# Substitution log for a minibinder against a hemerythrin-like domain protein

Target: Hemerythrin-like domain-containing protein, from fabids (possibly one domain of it): MVAKELGAEVSDSDFLFFHKAIRKELDALHRSAMAFATGKRTDIRPLLERYHFLRSIYKHHSNAEDEVIFPALDIRVKNVAQTYSLEHKGETNLFDHLFELLNSNAKDDESFLRELASCTGALQTSVSQHMAKEEEQLMT

Starting binder, a minibinder: DRDRDRDRARRKLVRIARDLMRDLASFLGLDKSDFELDEDNLPPDAEAFAYALSGTPTDLSETAAEFFRSFYEYFEAVERLLEEQ

Structure prediction before any mutation:
């Protein structure tokens, strides 16, 4: 089991496993949104549950980076840290937009379905690219 | 003073870990009173909490447990780094 393997190991690769879990849930959220947008699912509640879970784990990850990890590691490239903080803010905006969409009253409208698919795709791309930058620059 | 900065960072770590445990317990329907939380220290039995998460009847249970284990192990590593400075 992946969790047992990671429980036995304390390394910089644990940072990669944070991101693995987040990537898994980004994919699950996008797939769930696509299933709703294409009519394969009619109940929005599972999608909202996935949204709230992903939002929570990502928020705690981002808070830990901004408040503790970046300051504690004495980040030597300050423009990189500033870039990450700006990207976290942009990601928050995407999450907020998706939240407003998921709680709207026009859930069967074609425009809503298109926006749902587009927003979850944009979120997946933005967060995945952000995490890839962190992996490249903070783990070496 | 480096000792004060280190203590402040450590308290933030503890707060963030507690907030995560609270949110995960809420999402997965666990009773937070079953898990001892300390304002001054990281949670003493992270594996017990992760195991409880993995046992909940939801699609999110394994991901929650995996995420928490990795989060906690990384926080322990950061705490050690703070102590070395």
């Amino acid at each position: 089991m992946v969790a047992k393997e990671l429980g036995a190991e304390v390394s910089d690769s644990d940072f990669l496993f944070f991101h693995k879990a987040i990537r898994k849930e980004l994919d699950a959220l996008h797939r769930s949104a696509m299933a709703f947008a294409t009519g394969k699912r009619t109940d929005i509640r599972p999608l909202l549950e996935r949204y709230h879970f992903l939002r929570s784990i990502y928020k705690h990850h981002s808070n830990a980076e901004d408040e503790v990890i970046f300051p504690a590691l004495d980040i030597r490239v300050k423009n990189v840290a500033q870039t990450y903080s700006l990207e976290h803010k942009g990601e928050t905006n995407l999450f907020d937009h998706l939240f407003e969409l998921l709680n709207s009253n026009a859930k069967d409208d074609e425009s809503f379905l298109r926006e749902l698919a587009s927003c979850t795709g944009a979120l997946q791309t933005s967060v995945s690219q952000h995490m890839a930058k962190e992996e490249e620059q903070l783990m070496t | 003073d480096r000792d004060r900065d280190r203590d402040r960072a450590r308290r933030k770590l503890v707060r963030i870990a507690r907030d995560l445990m609270r949110d995960l317990a809420s999402f997965l329907g666990l009773d937070k009173s079953d898990f001892e939380l300390d304002e001054d220290n990281l949670p003493p039995d992270a594996e017990a909490f992760a195991y409880a998460l993995s046992g909940t009847p939801t699609d999110l249970s394994e991901t929650a447990a995996e995420f928490f284990r990795s989060f906690y192990e990384y926080f322990e590593a950061v705490e050690r780094l703070l102590e070395e400075q």

All structures here are modelled, and every verdict on binding comes from computed interface scores, not from experiment.

1. Step 1 tested p.Asp59Tyr. Asp59 sat in a binder loop and made only slight contact with target Arg50. With p.Asp59Tyr in place, the target was predicted to be engaged worse than by the current lead, which stayed unchanged. Tyr59 lay against Arg50, but binder Leu60 lost its contact with target Glu49 and binder Thr63 its hydrogen bond to target Lys24. Giving up a negative charge beside a positive arginine may have contributed.

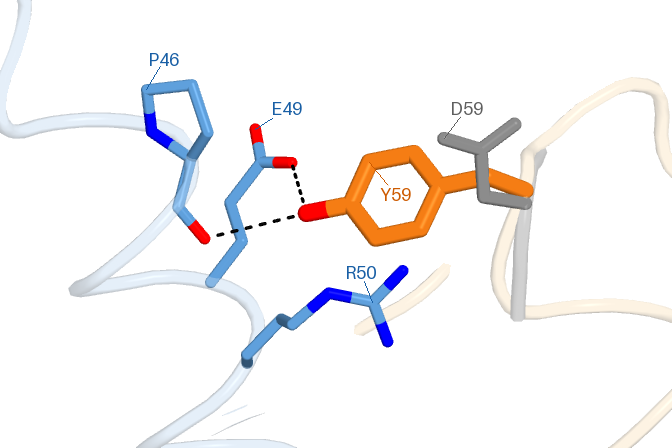
Close-up of p.Asp59Tyr with target Pro46, Glu49 and Arg50; the old side chain is gray, the new one orange and the target's residues blue. Only one of the repeated predictions is pictured each time, with dashes for its possible hydrogen bonds; a bond that most other predictions lack is treated as absent in the text.

2. Step 2 combined p.Ala64Gly + p.Phe71Met + p.Tyr74Leu, all in binder helix 3. Ala64 rested on target Phe53, Phe71 on target Phe18 and His60, and Tyr74 on target Phe15, Phe18 and Ile69. Given these three substitutions, the binder was predicted to bind the target worse, and none was kept. Gly64 and Met71 made only slight contacts, while Leu74 touched target Val10 and Ile69. Binder Arg80 gained a salt bridge with target Glu9. Lost aromatic surface may explain the result, but the three changes cannot be separated.

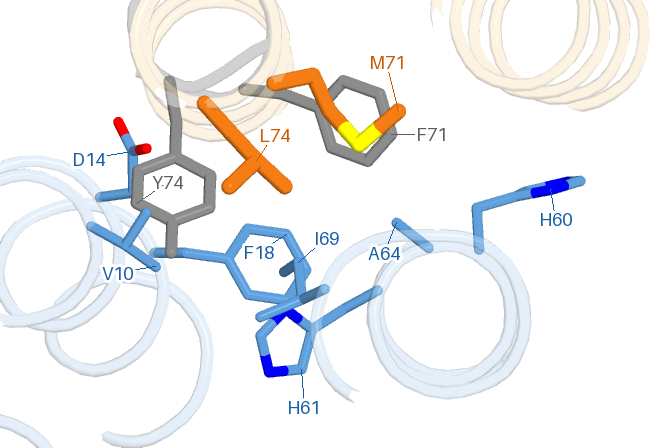
Close-up of p.Phe71Met and p.Tyr74Leu with target Val10, Asp14, Phe18, His60, His61, Ala64 and Ile69.

3. Step 3 returned to the loop with p.Asp59Trp, again replacing an aspartate that lightly touched target Arg50. After p.Asp59Trp, the binder was predicted to hold on to the target more loosely than the current lead did, so Asp59 was retained. Trp59 covered target Arg50 and Phe53, yet Leu60 lost target Glu49 and Thr63 lost its hydrogen bond to target Lys24. As with tyrosine, the added ring came without the acid's charge, which may have counted against it.

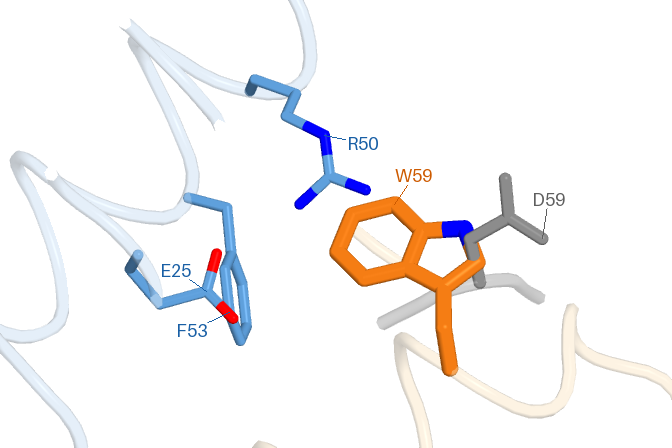
Close-up of p.Asp59Trp with target Glu25, Arg50 and Phe53.

4. Step 4 tested p.Thr58Asn. Thr58, in the same binder loop, brushed target Glu49. With p.Thr58Asn in place, the target was predicted to be engaged about as well as by the current lead, and the substitution was not carried forward. Asn58 formed a hydrogen bond to Glu49, but Leu60 lost its contact with that residue and binder Phe67 lost target Ala21. The new polar contact was probably offset by these losses.

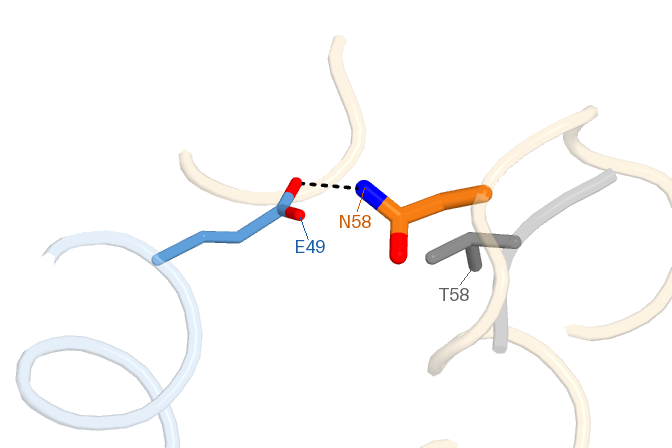
Close-up of p.Thr58Asn with target Glu49.

5. Step 5 tested p.Leu60Ala. Leu60, in helix 3, lay against target Glu49, Arg50 and Phe53. Given p.Leu60Ala, the binder was predicted to bind the target worse, and Leu60 stayed in the current lead. Ala60 kept only a slight touch on Phe53, and binder Phe27 lost contact with target Ser56. The small side chain probably left too little surface in contact.

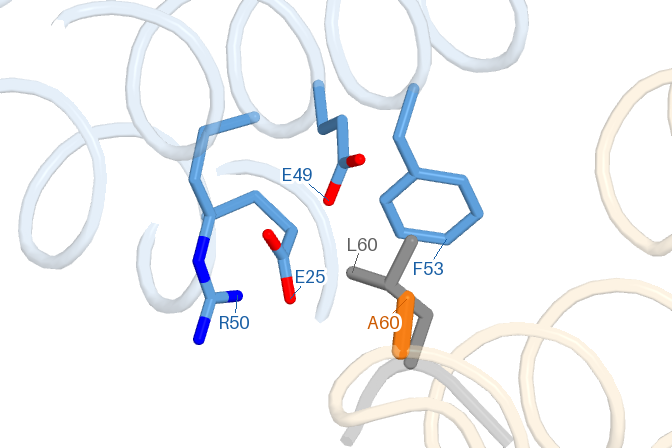
Close-up of p.Leu60Ala with target Glu25, Glu49, Arg50 and Phe53.

6. Step 6 tested p.Leu20Glu. Leu20, in helix 1, rested on target His60. After p.Leu20Glu, the binder was predicted to hold on to the target more loosely than the current lead did, and the substitution was dropped. Glu20 hydrogen-bonded to His60 and also lay against target Ile57. Placing a charged group against a nonpolar isoleucine was a likely cost, one that the hydrogen bond did not repay.

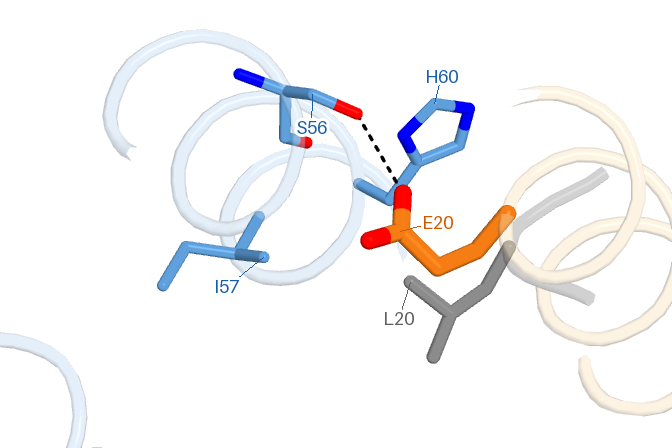
Close-up of p.Leu20Glu with target Ser56, Ile57 and His60.

7. Step 7 tested p.Phe71Leu, a single change in helix 3. Phe71 was in contact with target Phe18 and His60. With p.Phe71Leu in place, the target was predicted to be engaged worse than by the current lead, which kept Phe71. Leu71 still met Phe18 but no longer His60. Binder Lys12 and Val78 gained contacts with target Val68 and Ile69, respectively. Loss of the aromatic ring was the likeliest reason.

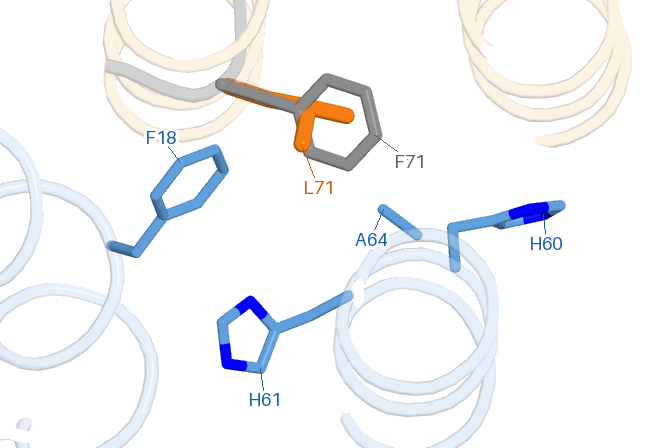
Close-up of p.Phe71Leu with target Phe18, His60, His61 and Ala64.

8. Step 8 tested p.Asp23Asn. Asp23, in helix 1, hydrogen-bonded to target Ser56 and His60. Given p.Asp23Asn, the binder was predicted to bind the target no differently, and Asp23 was kept. Asn23 lost both hydrogen bonds but stayed against His60. Elsewhere, the backbone of binder Leu20 gained a hydrogen bond to His60, and Thr63 and Phe67 reached target Ala21 and His61. Those gains may have balanced the losses.

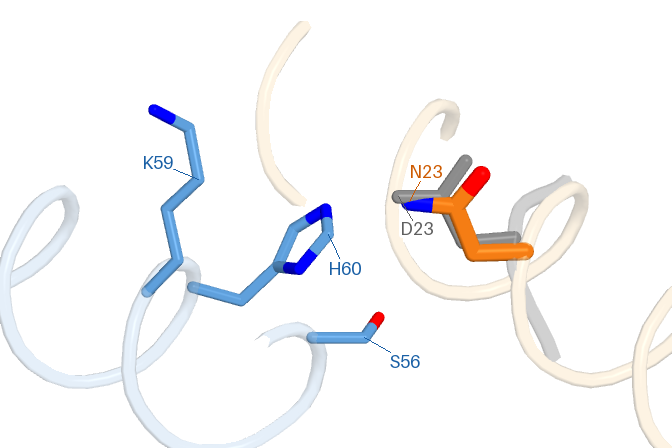
Close-up of p.Asp23Asn with target Ser56, Lys59 and His60.

9. Step 9 tested p.Leu60Arg. Leu60 made nonpolar contacts with target Glu49, Arg50 and Phe53. After p.Leu60Arg, the binder was predicted to hold on to the target more tightly than the current lead did, and the substitution was carried forward. Arg60 formed a salt bridge with Glu49 and still lay against Arg50 and Phe53, despite the like charge of Arg50. The pairing of opposite charges with Glu49 probably helped.

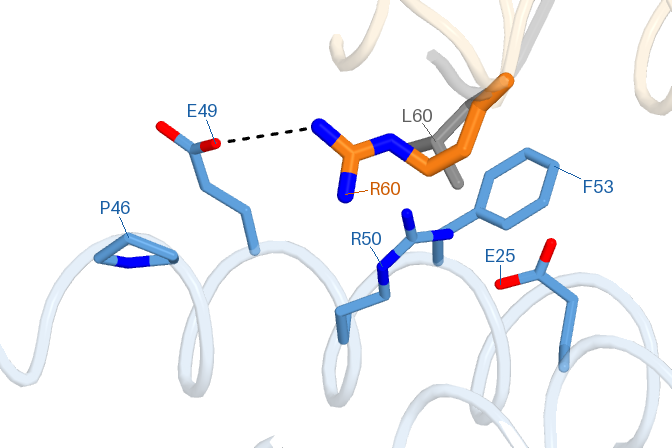
Close-up of p.Leu60Arg with target Glu25, Pro46, Glu49, Arg50 and Phe53.

10. Step 10 added p.Asp19Ser to the lead carrying Arg60. Asp19, in helix 1, had only a slight contact with target His60. With p.Asp19Ser in place, the target was predicted to be engaged better than by the current lead, so Ser19 was carried forward too. Ser19 hydrogen-bonded to His60, as did the backbone of Leu20, while Asp23 gave up its own bond to that histidine. A small polar side chain seemed to suit His60 here.

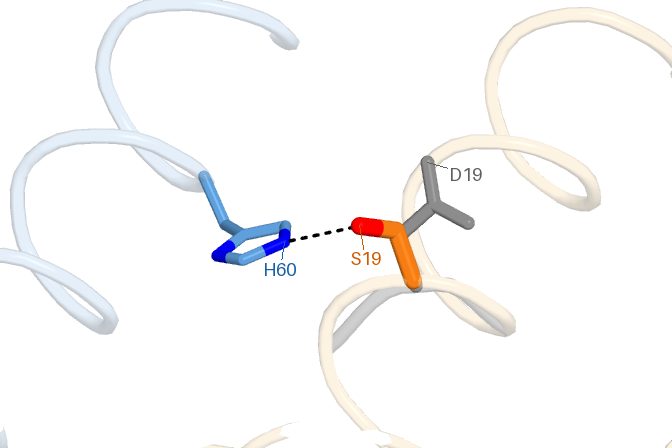
Close-up of p.Asp19Ser with target His60.

11. Step 11 tested p.Leu82Asp. Leu82, late in helix 3, lightly touched target Ala72 and Ile75. Given p.Leu82Asp, the binder was predicted to bind the target far worse, and Leu82 was kept. Asp82 had no steady target contact. Arg60 lost a hydrogen bond to the backbone of target Glu49, and binder Leu81 lost Ala72. These modest changes do not explain so large a drop.

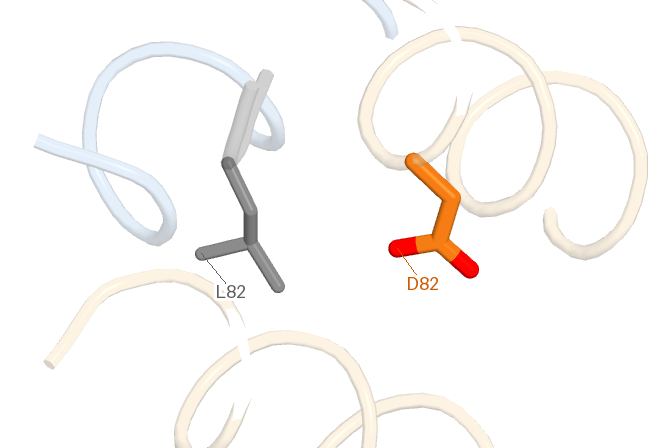
Close-up of p.Leu82Asp, with the old binder laid onto the new pose; no target residue is close enough to be drawn.

12. Step 12 tested p.Phe71Met alone. In the current lead, Phe71 rested on target Phe18 and Ala64. After p.Phe71Met, the binder was predicted to hold on to the target far more loosely than the current lead did, and Phe71 was retained. Met71 kept Phe18 but lost Ala64; binder Val78 and Leu81 also lost target Val68 and Ala72. As with leucine, the missing aromatic ring was a likely factor.

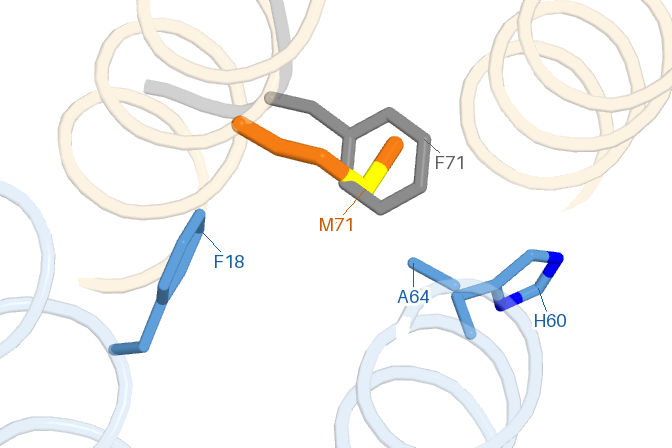
Close-up of p.Phe71Met with target Phe18, His60 and Ala64.

13. Step 13 tested p.Ser70Val. Ser70, in helix 3, sat against target Phe18. With p.Ser70Val in place, the target was predicted to be engaged far worse than by the current lead, which kept Ser70. Val70 touched Phe18 and also target Asp14, while binder Leu24 lost target Phe53. A bulkier, nonpolar side chain beside the charged aspartate may have been unfavorable.

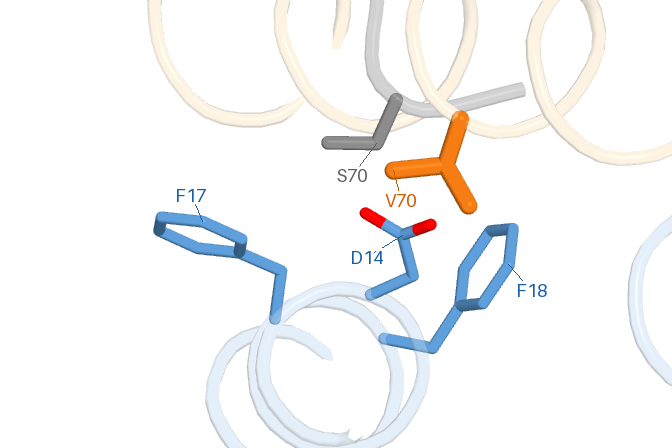
Close-up of p.Ser70Val with target Asp14, Phe17 and Phe18.

14. Step 14 combined p.Phe71Trp + p.Glu73Ser + p.Glu84Ala. Phe71 met target Phe18 and Ala64; Glu73 sat near the like charge of target Asp14; Glu84, in a loop, sat near that of target Glu9, though its backbone hydrogen-bonded to target Arg76. Given these substitutions, the binder was predicted to bind the target better, and all three were carried forward. Trp71 reached Phe18, His60, His61 and Ala64, Ser73 rested on Asp14, and Ala84 made no steady contact. A larger aromatic surface and less charge repulsion may both have helped, but their shares are unknown.

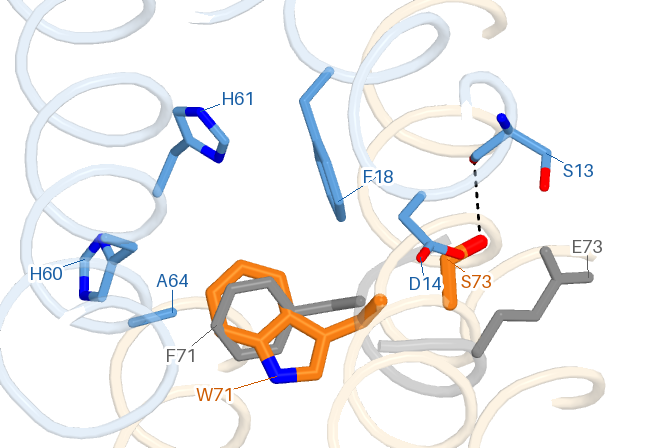
Close-up of p.Phe71Trp and p.Glu73Ser with target Ser13, Asp14, Phe18, His60, His61 and Ala64.

15. Step 15 tested p.Ala9Pro. Ala9, in helix 1, grazed target Val68. After p.Ala9Pro, the binder was predicted to hold on to the target more loosely than the current lead did, and Ala9 was kept. Pro9 grazed Val68 just as before, and Leu81 lost target Glu9. The contacts offer little explanation; proline often fits poorly in a helix, which may be relevant.

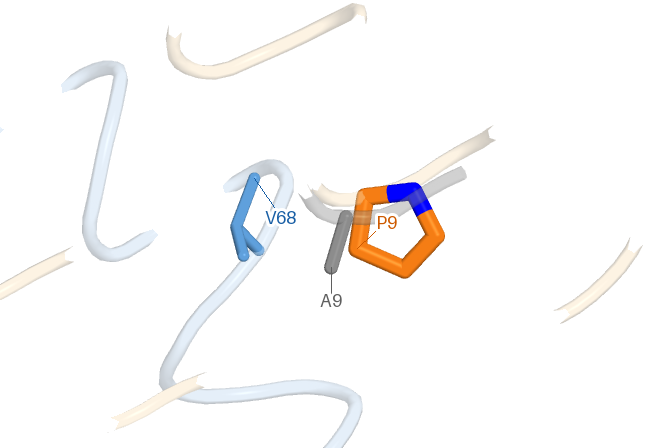
Close-up of p.Ala9Pro with target Val68.

16. Step 16 tested p.Asp59Glu. In the current lead, Asp59 formed a salt bridge with target Arg50. With p.Asp59Glu in place, the target was predicted to be engaged far worse than by the current lead, and Asp59 stayed. Glu59 kept the salt bridge and touched target Lys24, but Arg60 lost its contact with Arg50 and its hydrogen bond to the backbone of target Glu49. The longer acid may have disturbed neighboring Arg60.

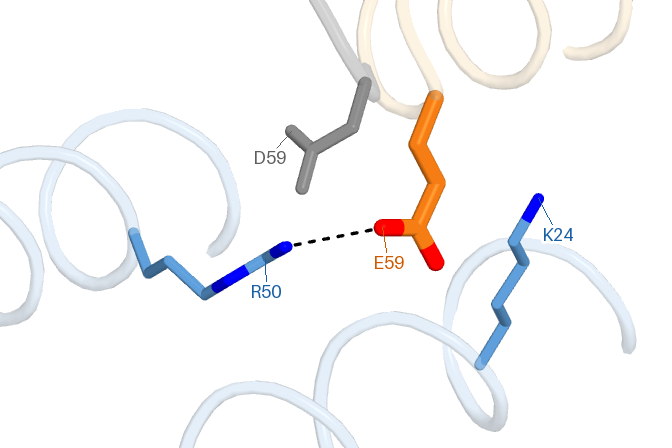
Close-up of p.Asp59Glu with target Lys24 and Arg50.

17. Step 17 tested p.Trp71Gln. Trp71 was in contact with target Phe18, His60, His61 and Ala64. Given p.Trp71Gln, the binder was predicted to bind the target far worse, and Trp71 was kept. Gln71 hydrogen-bonded to His61 but lost the other three residues, and binder Arg15 lost its salt bridge with target Glu67. One polar contact probably could not replace the broad aromatic surface.

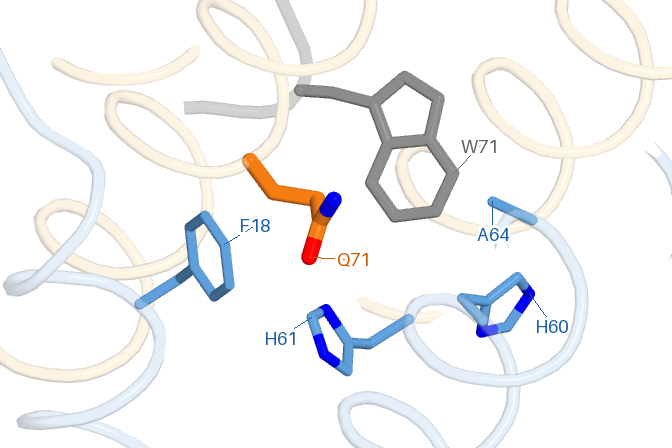
Close-up of p.Trp71Gln with target Phe18, His60, His61 and Ala64.

18. Step 18 combined p.Phe27Leu + p.Tyr74Glu + p.Leu81Lys. Phe27 lay against target His52, Phe53 and Ser56. Tyr74 met target Phe15, Phe18, Ala64 and Ile69 and hydrogen-bonded to His61. Leu81 touched target Glu9, Ala72 and Leu73, and its backbone hydrogen-bonded to Arg76. After these substitutions, the binder was predicted to hold on to the target far more loosely than the current lead did, and none was kept. Leu27 lost Ser56, Glu74 kept only Ile69, and Lys81 only Leu73. Charge in largely nonpolar surroundings may have hurt, though no single change can be blamed.

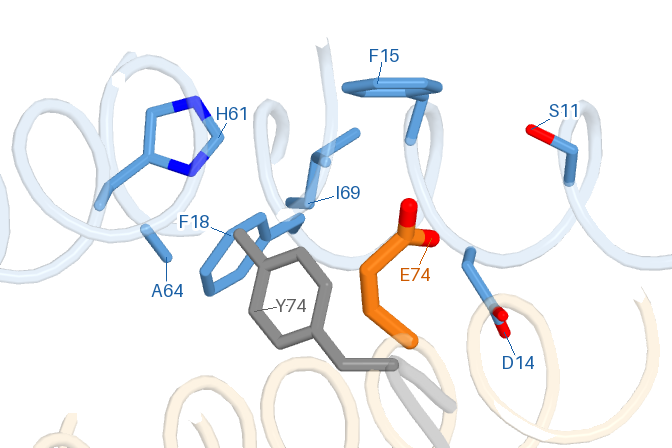
Close-up of p.Tyr74Glu with target Ser11, Asp14, Phe15, Phe18, His61, Ala64 and Ile69.

The lead from step 14 was the overall best, predicted to bind far better than the starting binder. It carried p.Asp19Ser + p.Leu60Arg + p.Phe71Trp + p.Glu73Ser + p.Glu84Ala.

Final binder: DRDRDRDRARRKLVRIARSLMRDLASFLGLDKSDFELDEDNLPPDAEAFAYALSGTPTDRSETAAEFFRSWYSYFEAVERLLEAQ

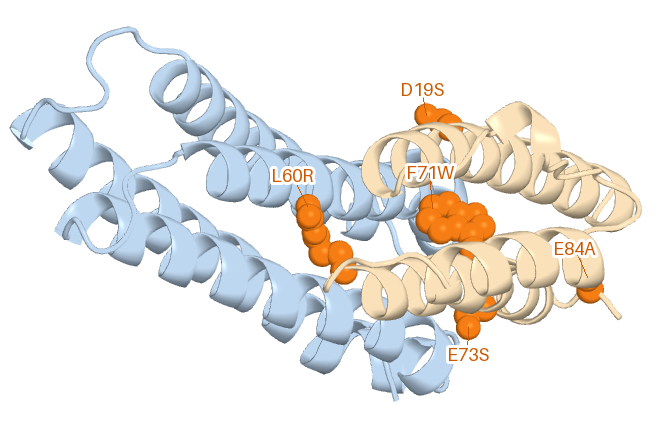
The whole final complex, with the target pale blue, the binder pale orange, and the side chains that differ from the start shown as orange spheres.

**What this target wants from a binder**

The predictions favored a broad aromatic side chain at binder position 71, facing target Phe18, His60, His61 and Ala64. Leucine, methionine and glutamine each scored worse there as single changes; tryptophan scored better, but only alongside two other substitutions. Position 60 favored arginine, which can pair with target Glu49 while covering Phe53; alanine was too small. Next to it, aspartate at 59 was preferred to tyrosine, tryptophan and even glutamate, so charge alone was not enough.

Around target His60, serine suited position 19, and leucine was better than glutamate at 20. Position 23 accepted either aspartate or asparagine, and 58 either threonine or asparagine. Serine was preferred to valine at 70, near target Asp14. Relieving negative charge near Asp14 and Glu9 is a reasonable idea, but it was tested only in combination. The same doubt covers keeping Phe27, Tyr74 and Leu81, whose replacements were never tried alone. Proline at 9 and aspartate at 82 are best avoided, although the contacts do not show why.